Biochemist: The target is an ATPase from Devosia, or possibly one domain of it, and the binder is an 83-residue minibinder.

Target sequence: MTSLSDRHSTFTVERILPGRPTHAWRFWADPALKQAWSGCHPDWTMLEEVHDFHTGGRDFSRMRDTEGAIHSMDMRYLDLLQPQRILYAYTMHLDATPLSASLVTIDLTPKSDATSMVYTEQLTMLAGDTAQRRAGTGDGFDRLVLEMERALAVLQ

Starting binder: MKRFSKLSEEKKEKIRELLSEQYFYSQYAAYVKNPKGKEKALKKIREIKKELLAYLETLSPEEMEAFSFFIPEELLEKVAKRR

A model of the two together, with the target as the first chain:
């Protein structure tokens, strides 16, 4: 149980991504590529999905899990500086209950033939566990790394 | 190209499968209301991490080098300590 004074936090996740920032950018910009690493469990049902990857655009998903609960993520892209920075705000709900609101900055910096990614999330956690949010975020980026490698192998 | 040319497609796919399963359970654990469901997911995550670590320990030094680019630093440290 999080006390009211502990609701606000910042965490950072860092990864070295295979491929240059222009390659990494595709994995947010192209709906199929984004879904490949950030998509929900295949047993869940996607009820609604919007992917409008532009400054001022909206990313929205609403999904039903295997127990019937509705998960919603609503994102607004605040500034996109292709291929080096993605800035967005997002909220999460479980059914009608708000879980969190966040401001996220993703910095993509060239590092030889790879990309140094720094993901920074400043959040208000209304329900849930920040450590688990950070762990799940990192697990998603571990998938991102492998999907980017797969895409590079196909191109060569 | 050089890093992954040292691993067979079978080994790459095995690791991808384990990381995907870990991600799915992490997503479920982060959002599920049901405390029993959350506990079950966290237990499964721990089991998957143990399986991944055991599998990485079977890789040759050349295969580990090829994979070090993509393996989270936390896991690399655990493999090094279990020698």
């Amino acid at each position: 149980m999080t006390s009211l004074s502990d609701r606000h936090s910042t965490f950072t996740v860092e990864r070295i991504l295979p491929g240059r920032p222009t390659h990494a950018w595709r994995f947010w910009a192209d709906p199929a590529l984004k879904q490949a690493w950030s998509g929900c469990h295949p047993d869940w049902t996607m009820l609604e999905e919007v992917h409008d990857f532009h400054t001022g655009g909206r990313d929205f998903s609403r999904m039903r899990d295997t127990e019937g609960a509705i998960h919603s993520m609503d994102m607004r892209y605040l500034d996109l500086l292709q291929p080096q920075r993605i800035l967005y705000a997002y909220t999460m709900h479980l059914d009608a209950t708000p879980l969190s609101a966040s401001l996220v900055t993703i910095d993509l910096t060239p590092k030889s033939d790879a990309t140094s990614m720094v993901y920074t999330e400043q959040l208000t956690m209304l329900a849930g566990d920040t450590a688990q949010r950070r762990a799940g975020t990192g697990d998603g980026f571990d998938r991102l790394v492998l999907e980017m490698e797969r895409a590079l192998a196909v191109l060569q | 190209m050089k890093r992954f040319s040292k691993l067979s497609e079978e080994k790459k796919e095995k690791i991808r499968e384990l990381l995907s399963e870990q991600y799915f359970y992490s997503q479920y654990a982060a959002y599920v209301k049901n405390p029993k469901g959350k506990e079950k997911a966290l237990k499964k995550i721990r089991e998957i991490k143990k399986e991944l670590l055991a599998y990485l320990e079977t890789l040759s030094p050349e295969e580990m080098e090829a994979f070090s680019f993509f393996i989270p630093e936390e896991l690399l440290e655990k493999v090094a300590k279990r020698r």

What is the site like?

Structural biologist: It centers on a target helix bearing Asp139, Arg143, Leu146 and Glu149, flanked by loops and strands. All structures and binding effects here are computed predictions, not measurements. Each mutant of the binder is compared with the parent sequence, the best design up to that point.

Biochemist: What happens with lysine in place of Arg16 and tryptophan in place of Tyr23?

Structural biologist: A large predicted loss. Both sit in the binder's second helix. Arg16 forms a salt bridge with the target's Glu149, while Tyr23 hydrogen-bonds to the backbone of target Ser38 and lies against Gly140. Tryptophan may be too bulky there, but the mutant has no reliable placement, and neither mutation can be blamed separately.

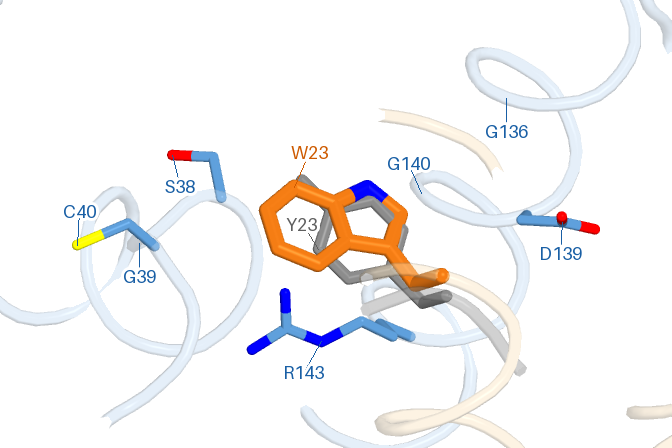
Tryptophan (orange) in place of Tyr23 (gray), with target residues in blue, including Ser38, Asp139, Gly140 and Arg143. Here and below, any dashes link polar atoms that lie close in one sampled model; the text goes by what most predictions agree on, which may be fewer bonds.

Biochemist: And aspartate in place of Arg16?

Structural biologist: It is predicted to be tolerated. The bridge to the target's Glu149 gives way to one with Arg150, and an awkward like-charged neighbor, Arg150, is exchanged for another, Glu147. This mixed patch seems to accommodate either charge. The parent sequence stays.

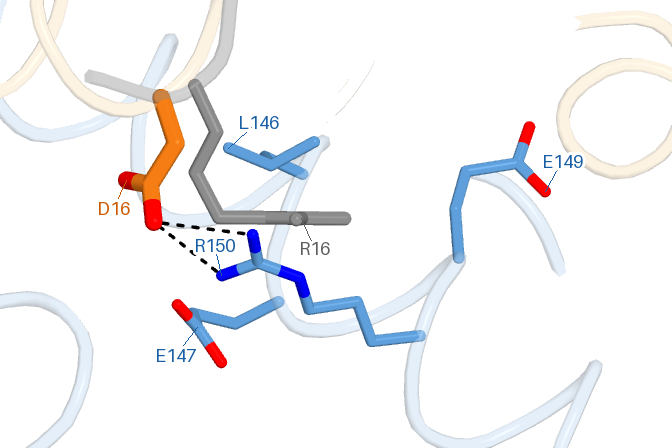
Aspartate in place of Arg16, with target Leu146, Glu147, Glu149 and Arg150.

Biochemist: What about that aspartate together with asparagine in place of Gln22?

Structural biologist: The calculation disfavors it. Gln22, also in the second helix, hydrogen-bonds to the target's Asp139. Since the aspartate alone is tolerated, suspicion falls on asparagine, perhaps too short to reach, though no dependable complex emerges to check.

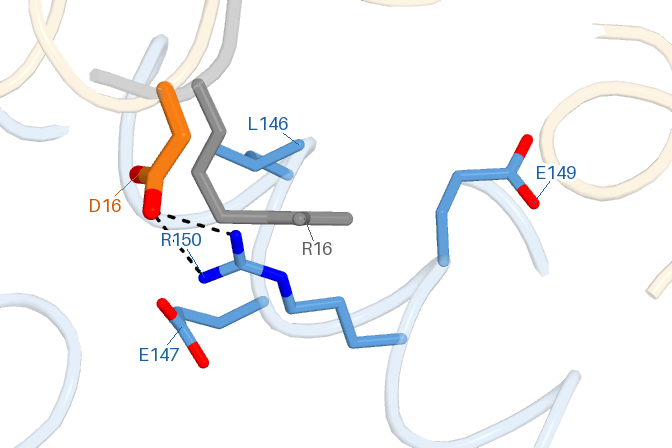
Aspartate in place of Arg16, near target Glu147, Glu149 and Arg150.

Biochemist: Aspartate in place of Phe24?

Structural biologist: That mutant is less likely to bind, by the model. The ring rests against the target's Cys40, His41, Pro42 and Arg143. The new arrangement is uncertain, but a small charged group presumably cannot cover that surface.

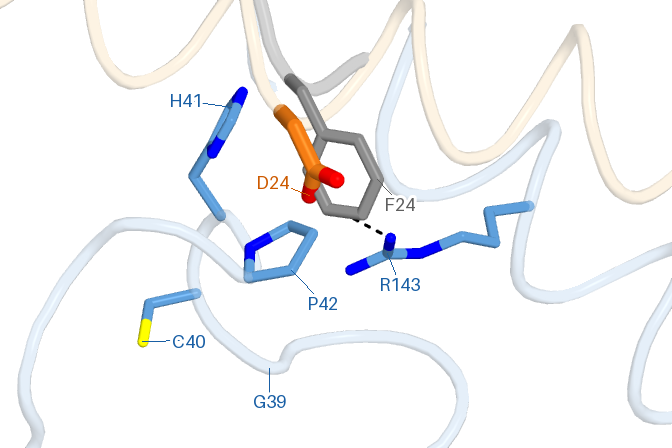
Aspartate in place of Phe24, with target Cys40, His41, Pro42 and Arg143.

Biochemist: And serine in place of Phe24?

Structural biologist: Another predicted loss, again without a trustworthy placement. Serine is uncharged, so the shared problem is probably the missing ring against the target loop.

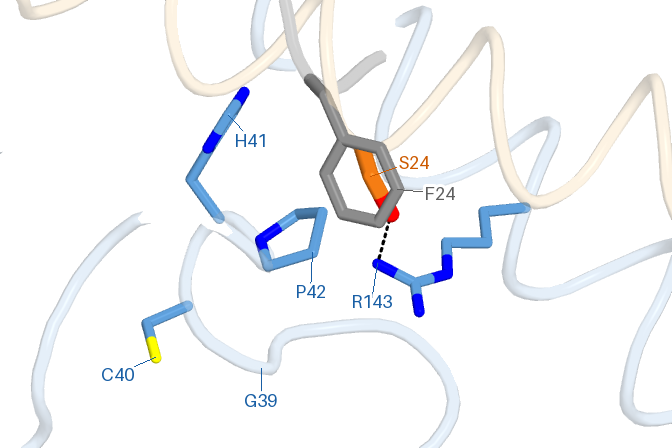
Serine in place of Phe24, with target Cys40, His41, Pro42 and Arg143.

Biochemist: How does lysine in place of Arg16 fare with alanine in place of Ser26?

Structural biologist: It is predicted to be very damaging. Alanine cannot make the hydrogen bond from Ser26 to the target's Asp139, which may matter. However, the complex is unresolved, and both mutants carrying Lys16 fare badly, so the lysine could be responsible.

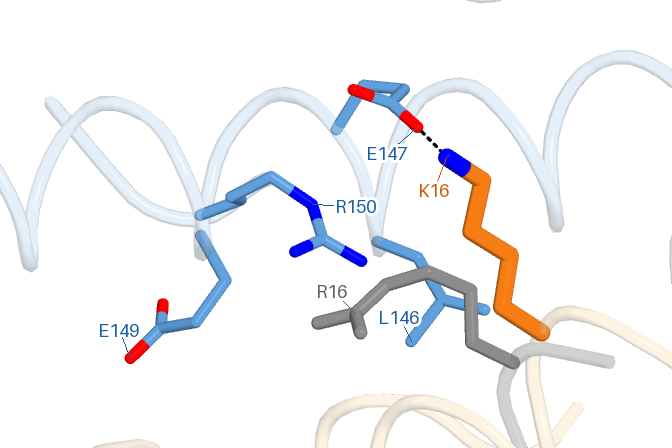
Lysine in place of Arg16, with target Leu146, Glu147, Glu149 and Arg150.

Biochemist: What about arginine in place of Gly37?

Structural biologist: A predicted gain. Glycine, in the binder's third helix, has no consistent contact, whereas arginine reaches the target's Glu67 and forms a salt bridge. Binder Ala30 and Lys38 also pick up contacts with target Asp129. The added charge pair plausibly secures this edge, and the mutant becomes the parent sequence.

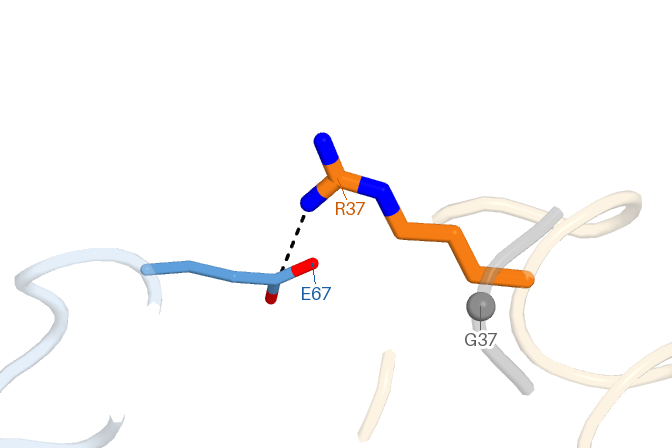
Arginine in place of Gly37, with target Glu67.

Biochemist: Glutamate in place of Ser20?

Structural biologist: It is disfavored by the calculation. In the parent sequence, this second-helix serine hydrogen-bonds to the target's Arg143. Glutamate makes a salt bridge there, but binder Phe24 loses touch with Arg143, and binder Arg16 loses a bridge it has formed to target Glu147. The larger side chain may disturb its neighbors.

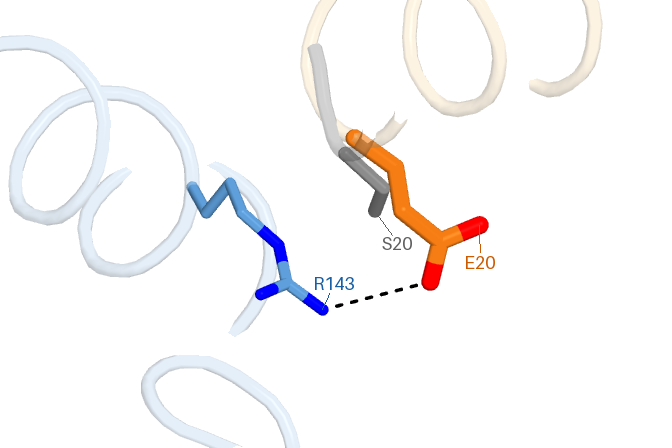
Glutamate in place of Ser20, with target Arg143.

Biochemist: Asparagine in place of Lys38?

Structural biologist: The mutant is far less likely to bind, by the model. This third-helix lysine pairs with the target's Asp129; asparagine instead hydrogen-bonds to target Gln132. Distant contacts shift too, with binder Leu19 leaving target Asp142. A neutral hydrogen bond appears a poor substitute for the charge pair.

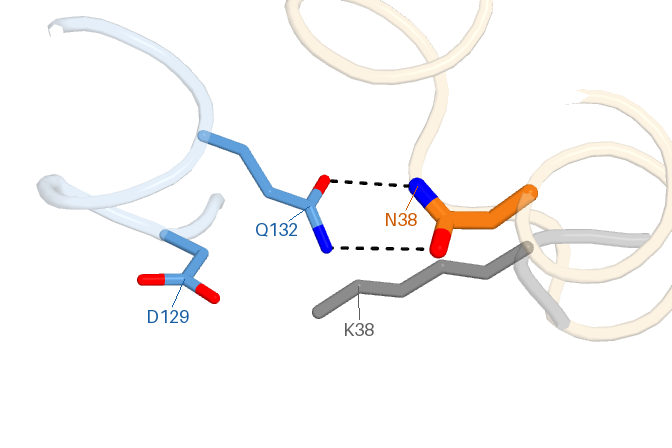
Asparagine in place of Lys38, with target Asp129 and Gln132.

Biochemist: What of valine in place of Tyr31 with leucine in place of Lys33?

Structural biologist: The pair is predicted to be advantageous. Valine, in the second helix, keeps tyrosine's contact with the target's Leu99 but gives up Met92 and a hydrogen bond to Arg133. In the following loop, lysine only grazes target Thr97, while leucine nestles against Leu94, Leu99 and Ala127. Nonpolar side chains probably suit this greasy patch, though the credit cannot be divided. Both mutations enter the parent sequence.

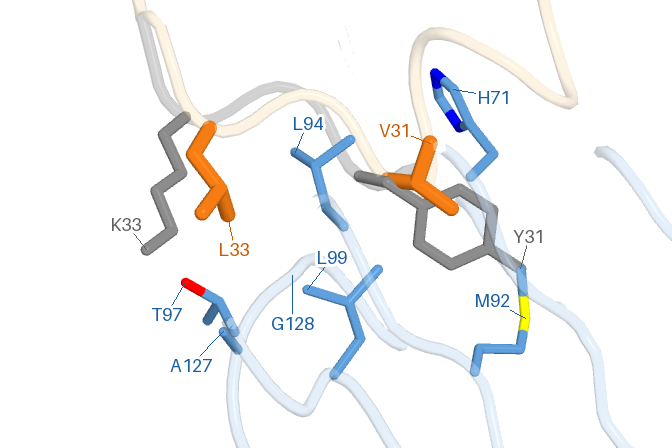
Valine in place of Tyr31 and leucine in place of Lys33, with target Met92, Leu94, Thr97, Leu99 and Ala127.

Biochemist: Valine in place of Leu19?

Structural biologist: The calculation favors it. Leucine here touches the target's Asp142; valine also meets Arg143 and Leu146. Binder Lys12 gains contact with target Glu149, although binder Phe70 leaves Leu146. A more compact side chain may let the second helix settle against the target helix. This becomes the parent sequence.

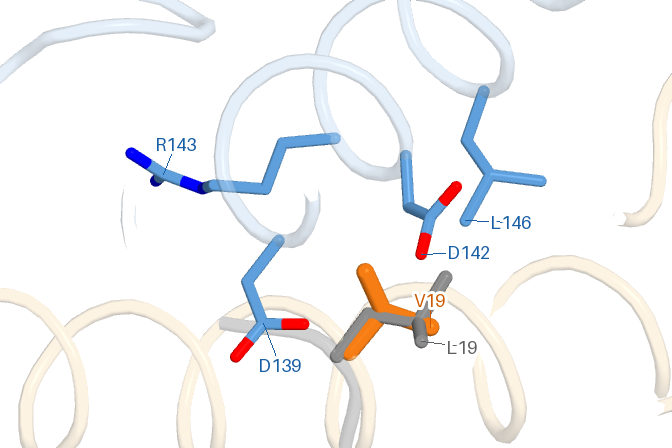
Valine in place of Leu19, with target Asp142, Arg143 and Leu146.

Biochemist: Glycine in place of Tyr23?

Structural biologist: A predicted loss. The ring's broad contact and its hydrogen bond to the target's Ser38 vanish, leaving glycine just brushing Asp139 and Arg143. Binder Gln27 takes up a hydrogen bond to Arg143 as Ser20 loses its own, apparently without compensating. Glycine also tends to destabilize helices.

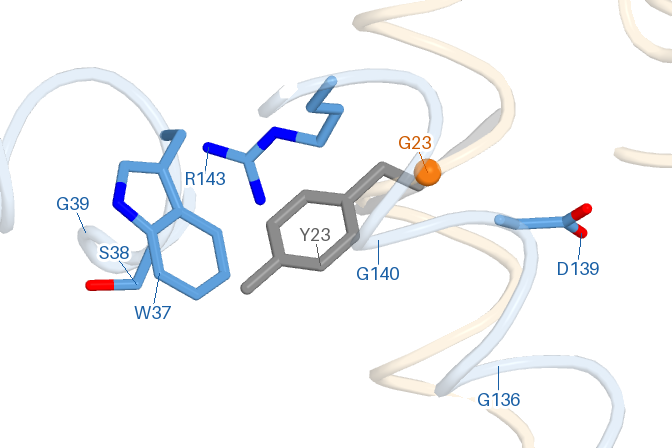
Glycine in place of Tyr23, with target Ser38, Asp139, Gly140 and Arg143.

Biochemist: Alanine in place of Ser20?

Structural biologist: The prediction is essentially unchanged. Alanine still touches the target's Arg143, without the hydrogen bond. Taken with glutamate, this suggests that small size matters more here than polarity. The parent sequence keeps serine.

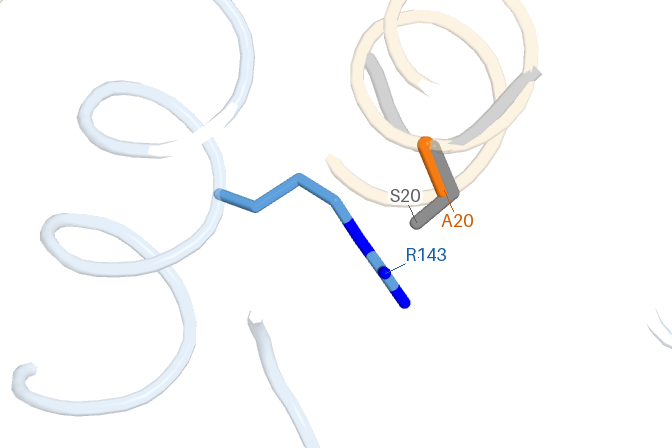
Alanine in place of Ser20, with target Arg143.

Biochemist: Phenylalanine in place of Lys12, with lysine in place of Gln22?

Structural biologist: The calculation is indifferent. Position 12, in the second helix, trades a salt bridge with the target's Glu149 for contact with Leu146 and Arg150. Lys22 replaces the hydrogen bond to target Asp139 with a salt bridge. The exchanges may balance, and neither mutation is kept.

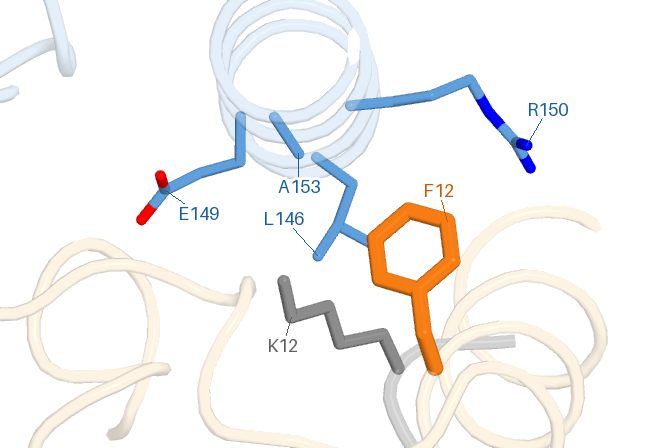
Phenylalanine in place of Lys12, with target Leu146, Glu149 and Arg150.

Biochemist: Serine in place of Ala30?

Structural biologist: Neither a predicted gain nor a loss. Either residue, late in the second helix, leans on the target's Gln132, and the hydroxyl finds no new partner. Alanine stays.

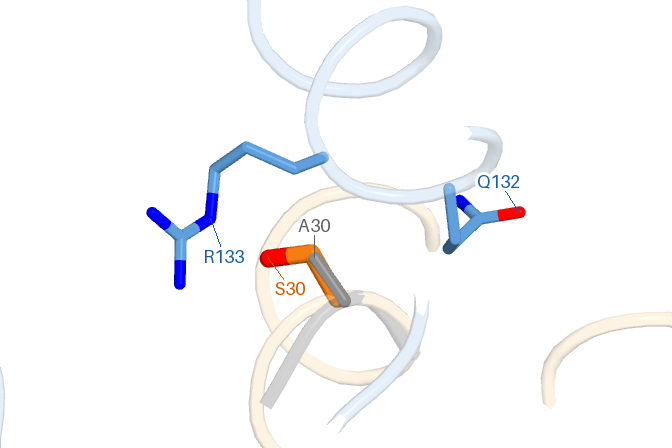
Serine in place of Ala30, with target Gln132 and Arg133.

Biochemist: Tyrosine in place of Phe69?

Structural biologist: It is predicted to be tolerated, but is not carried forward. This binder loop residue keeps contact with the target's Ile16 while losing Lys111 and Ala114, so those outlying contacts may contribute little.

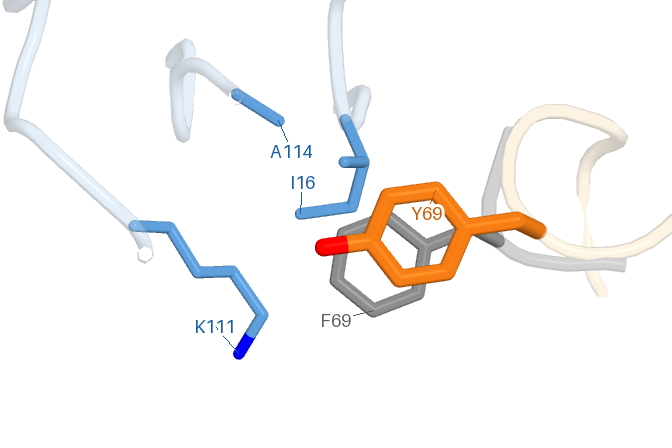
Tyrosine in place of Phe69, with target Ile16, Lys111 and Ala114.

Biochemist: Lysine in place of Gln22, with leucine in place of Phe70?

Structural biologist: About as likely to bind as the parent sequence, by the model. Lys22 again pairs with the target's Asp139. In the binder loop, phenylalanine touches target Ile16, Leu17, Pro18 and Val145, whereas leucine lies against Leu146 and Glue149's side of the helix. One contact surface seems to substitute for another, and the parent sequence stands.

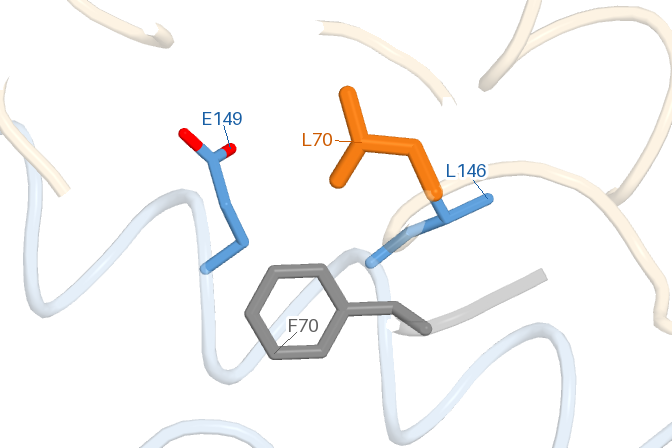
Leucine in place of Phe70, with target Leu146 and Glu149 and the old binder superimposed on the new pose.

Biochemist: Lysine in place of Gln22, with tryptophan in place of Phe24?

Structural biologist: The predicted effect is neutral, so neither is adopted. Lys22 bridges to the target's Asp139. Tryptophan preserves the ring contacts with target Cys40, His41, Pro42 and Arg143, and adds a hydrogen bond to the Gly39 backbone. Alongside aspartate and serine, this suggests that position 24 needs a large ring.

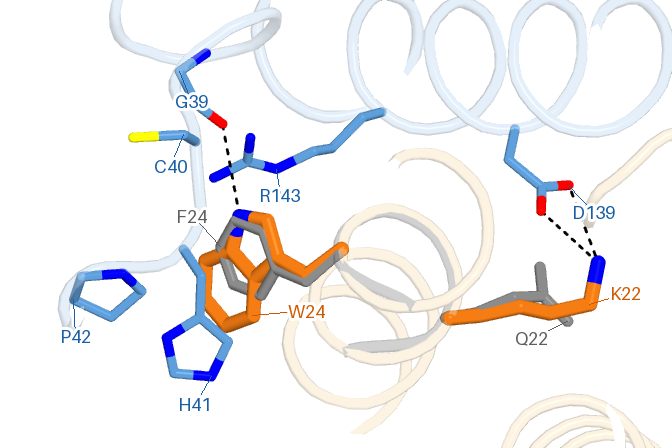
Tryptophan in place of Phe24 and lysine in place of Gln22, with target Gly39, Cys40, His41, Pro42, Asp139 and Arg143.

Biochemist: Which design is best overall?

Structural biologist: The one carrying Val19, Val31, Leu33 and Arg37, a large predicted gain over the start, with a confidently modelled interface.

Final binder: MKRFSKLSEEKKEKIRELVSEQYFYSQYAAVVLNPKRKEKALKKIREIKKELLAYLETLSPEEMEAFSFFIPEELLEKVAKRR

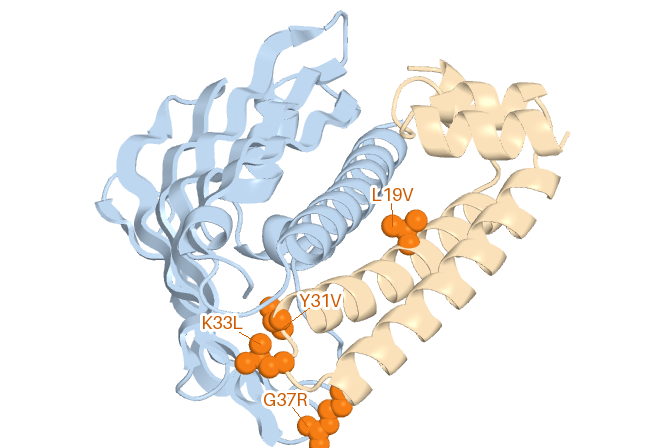
The whole final complex, with the target pale blue, the binder pale orange and side chains that differ from the start as orange spheres.

Biochemist: So what does this target want from a binder?

Structural biologist: The predictions favor a helix with aromatic anchors: Tyr23 against the target's Ser38 and Gly140, and a large ring at 24 against its Cys40 to Pro42 loop. They favor compact valine at 19 and a small residue at 20, both beside target Arg143. Facing target Asp139, long glutamine or lysine is accepted at 22, while keeping Ser26 is the cautious choice. Farther along, they favor nonpolar Val31 and Leu33 together near target Leu99, and positive Arg37 and Lys38 opposite target Glu67 and Asp129. Binder positions 12, 30, 69 and 70 show some latitude, and 16 accepts aspartate.

The predictions argue against removing the ring at 23 or 24, placing glutamate at 20, or giving up the lysine at 38. Lys16, Asn22, Trp23 and Ala26 also warrant caution, although each appears only in a disfavored pair of mutations.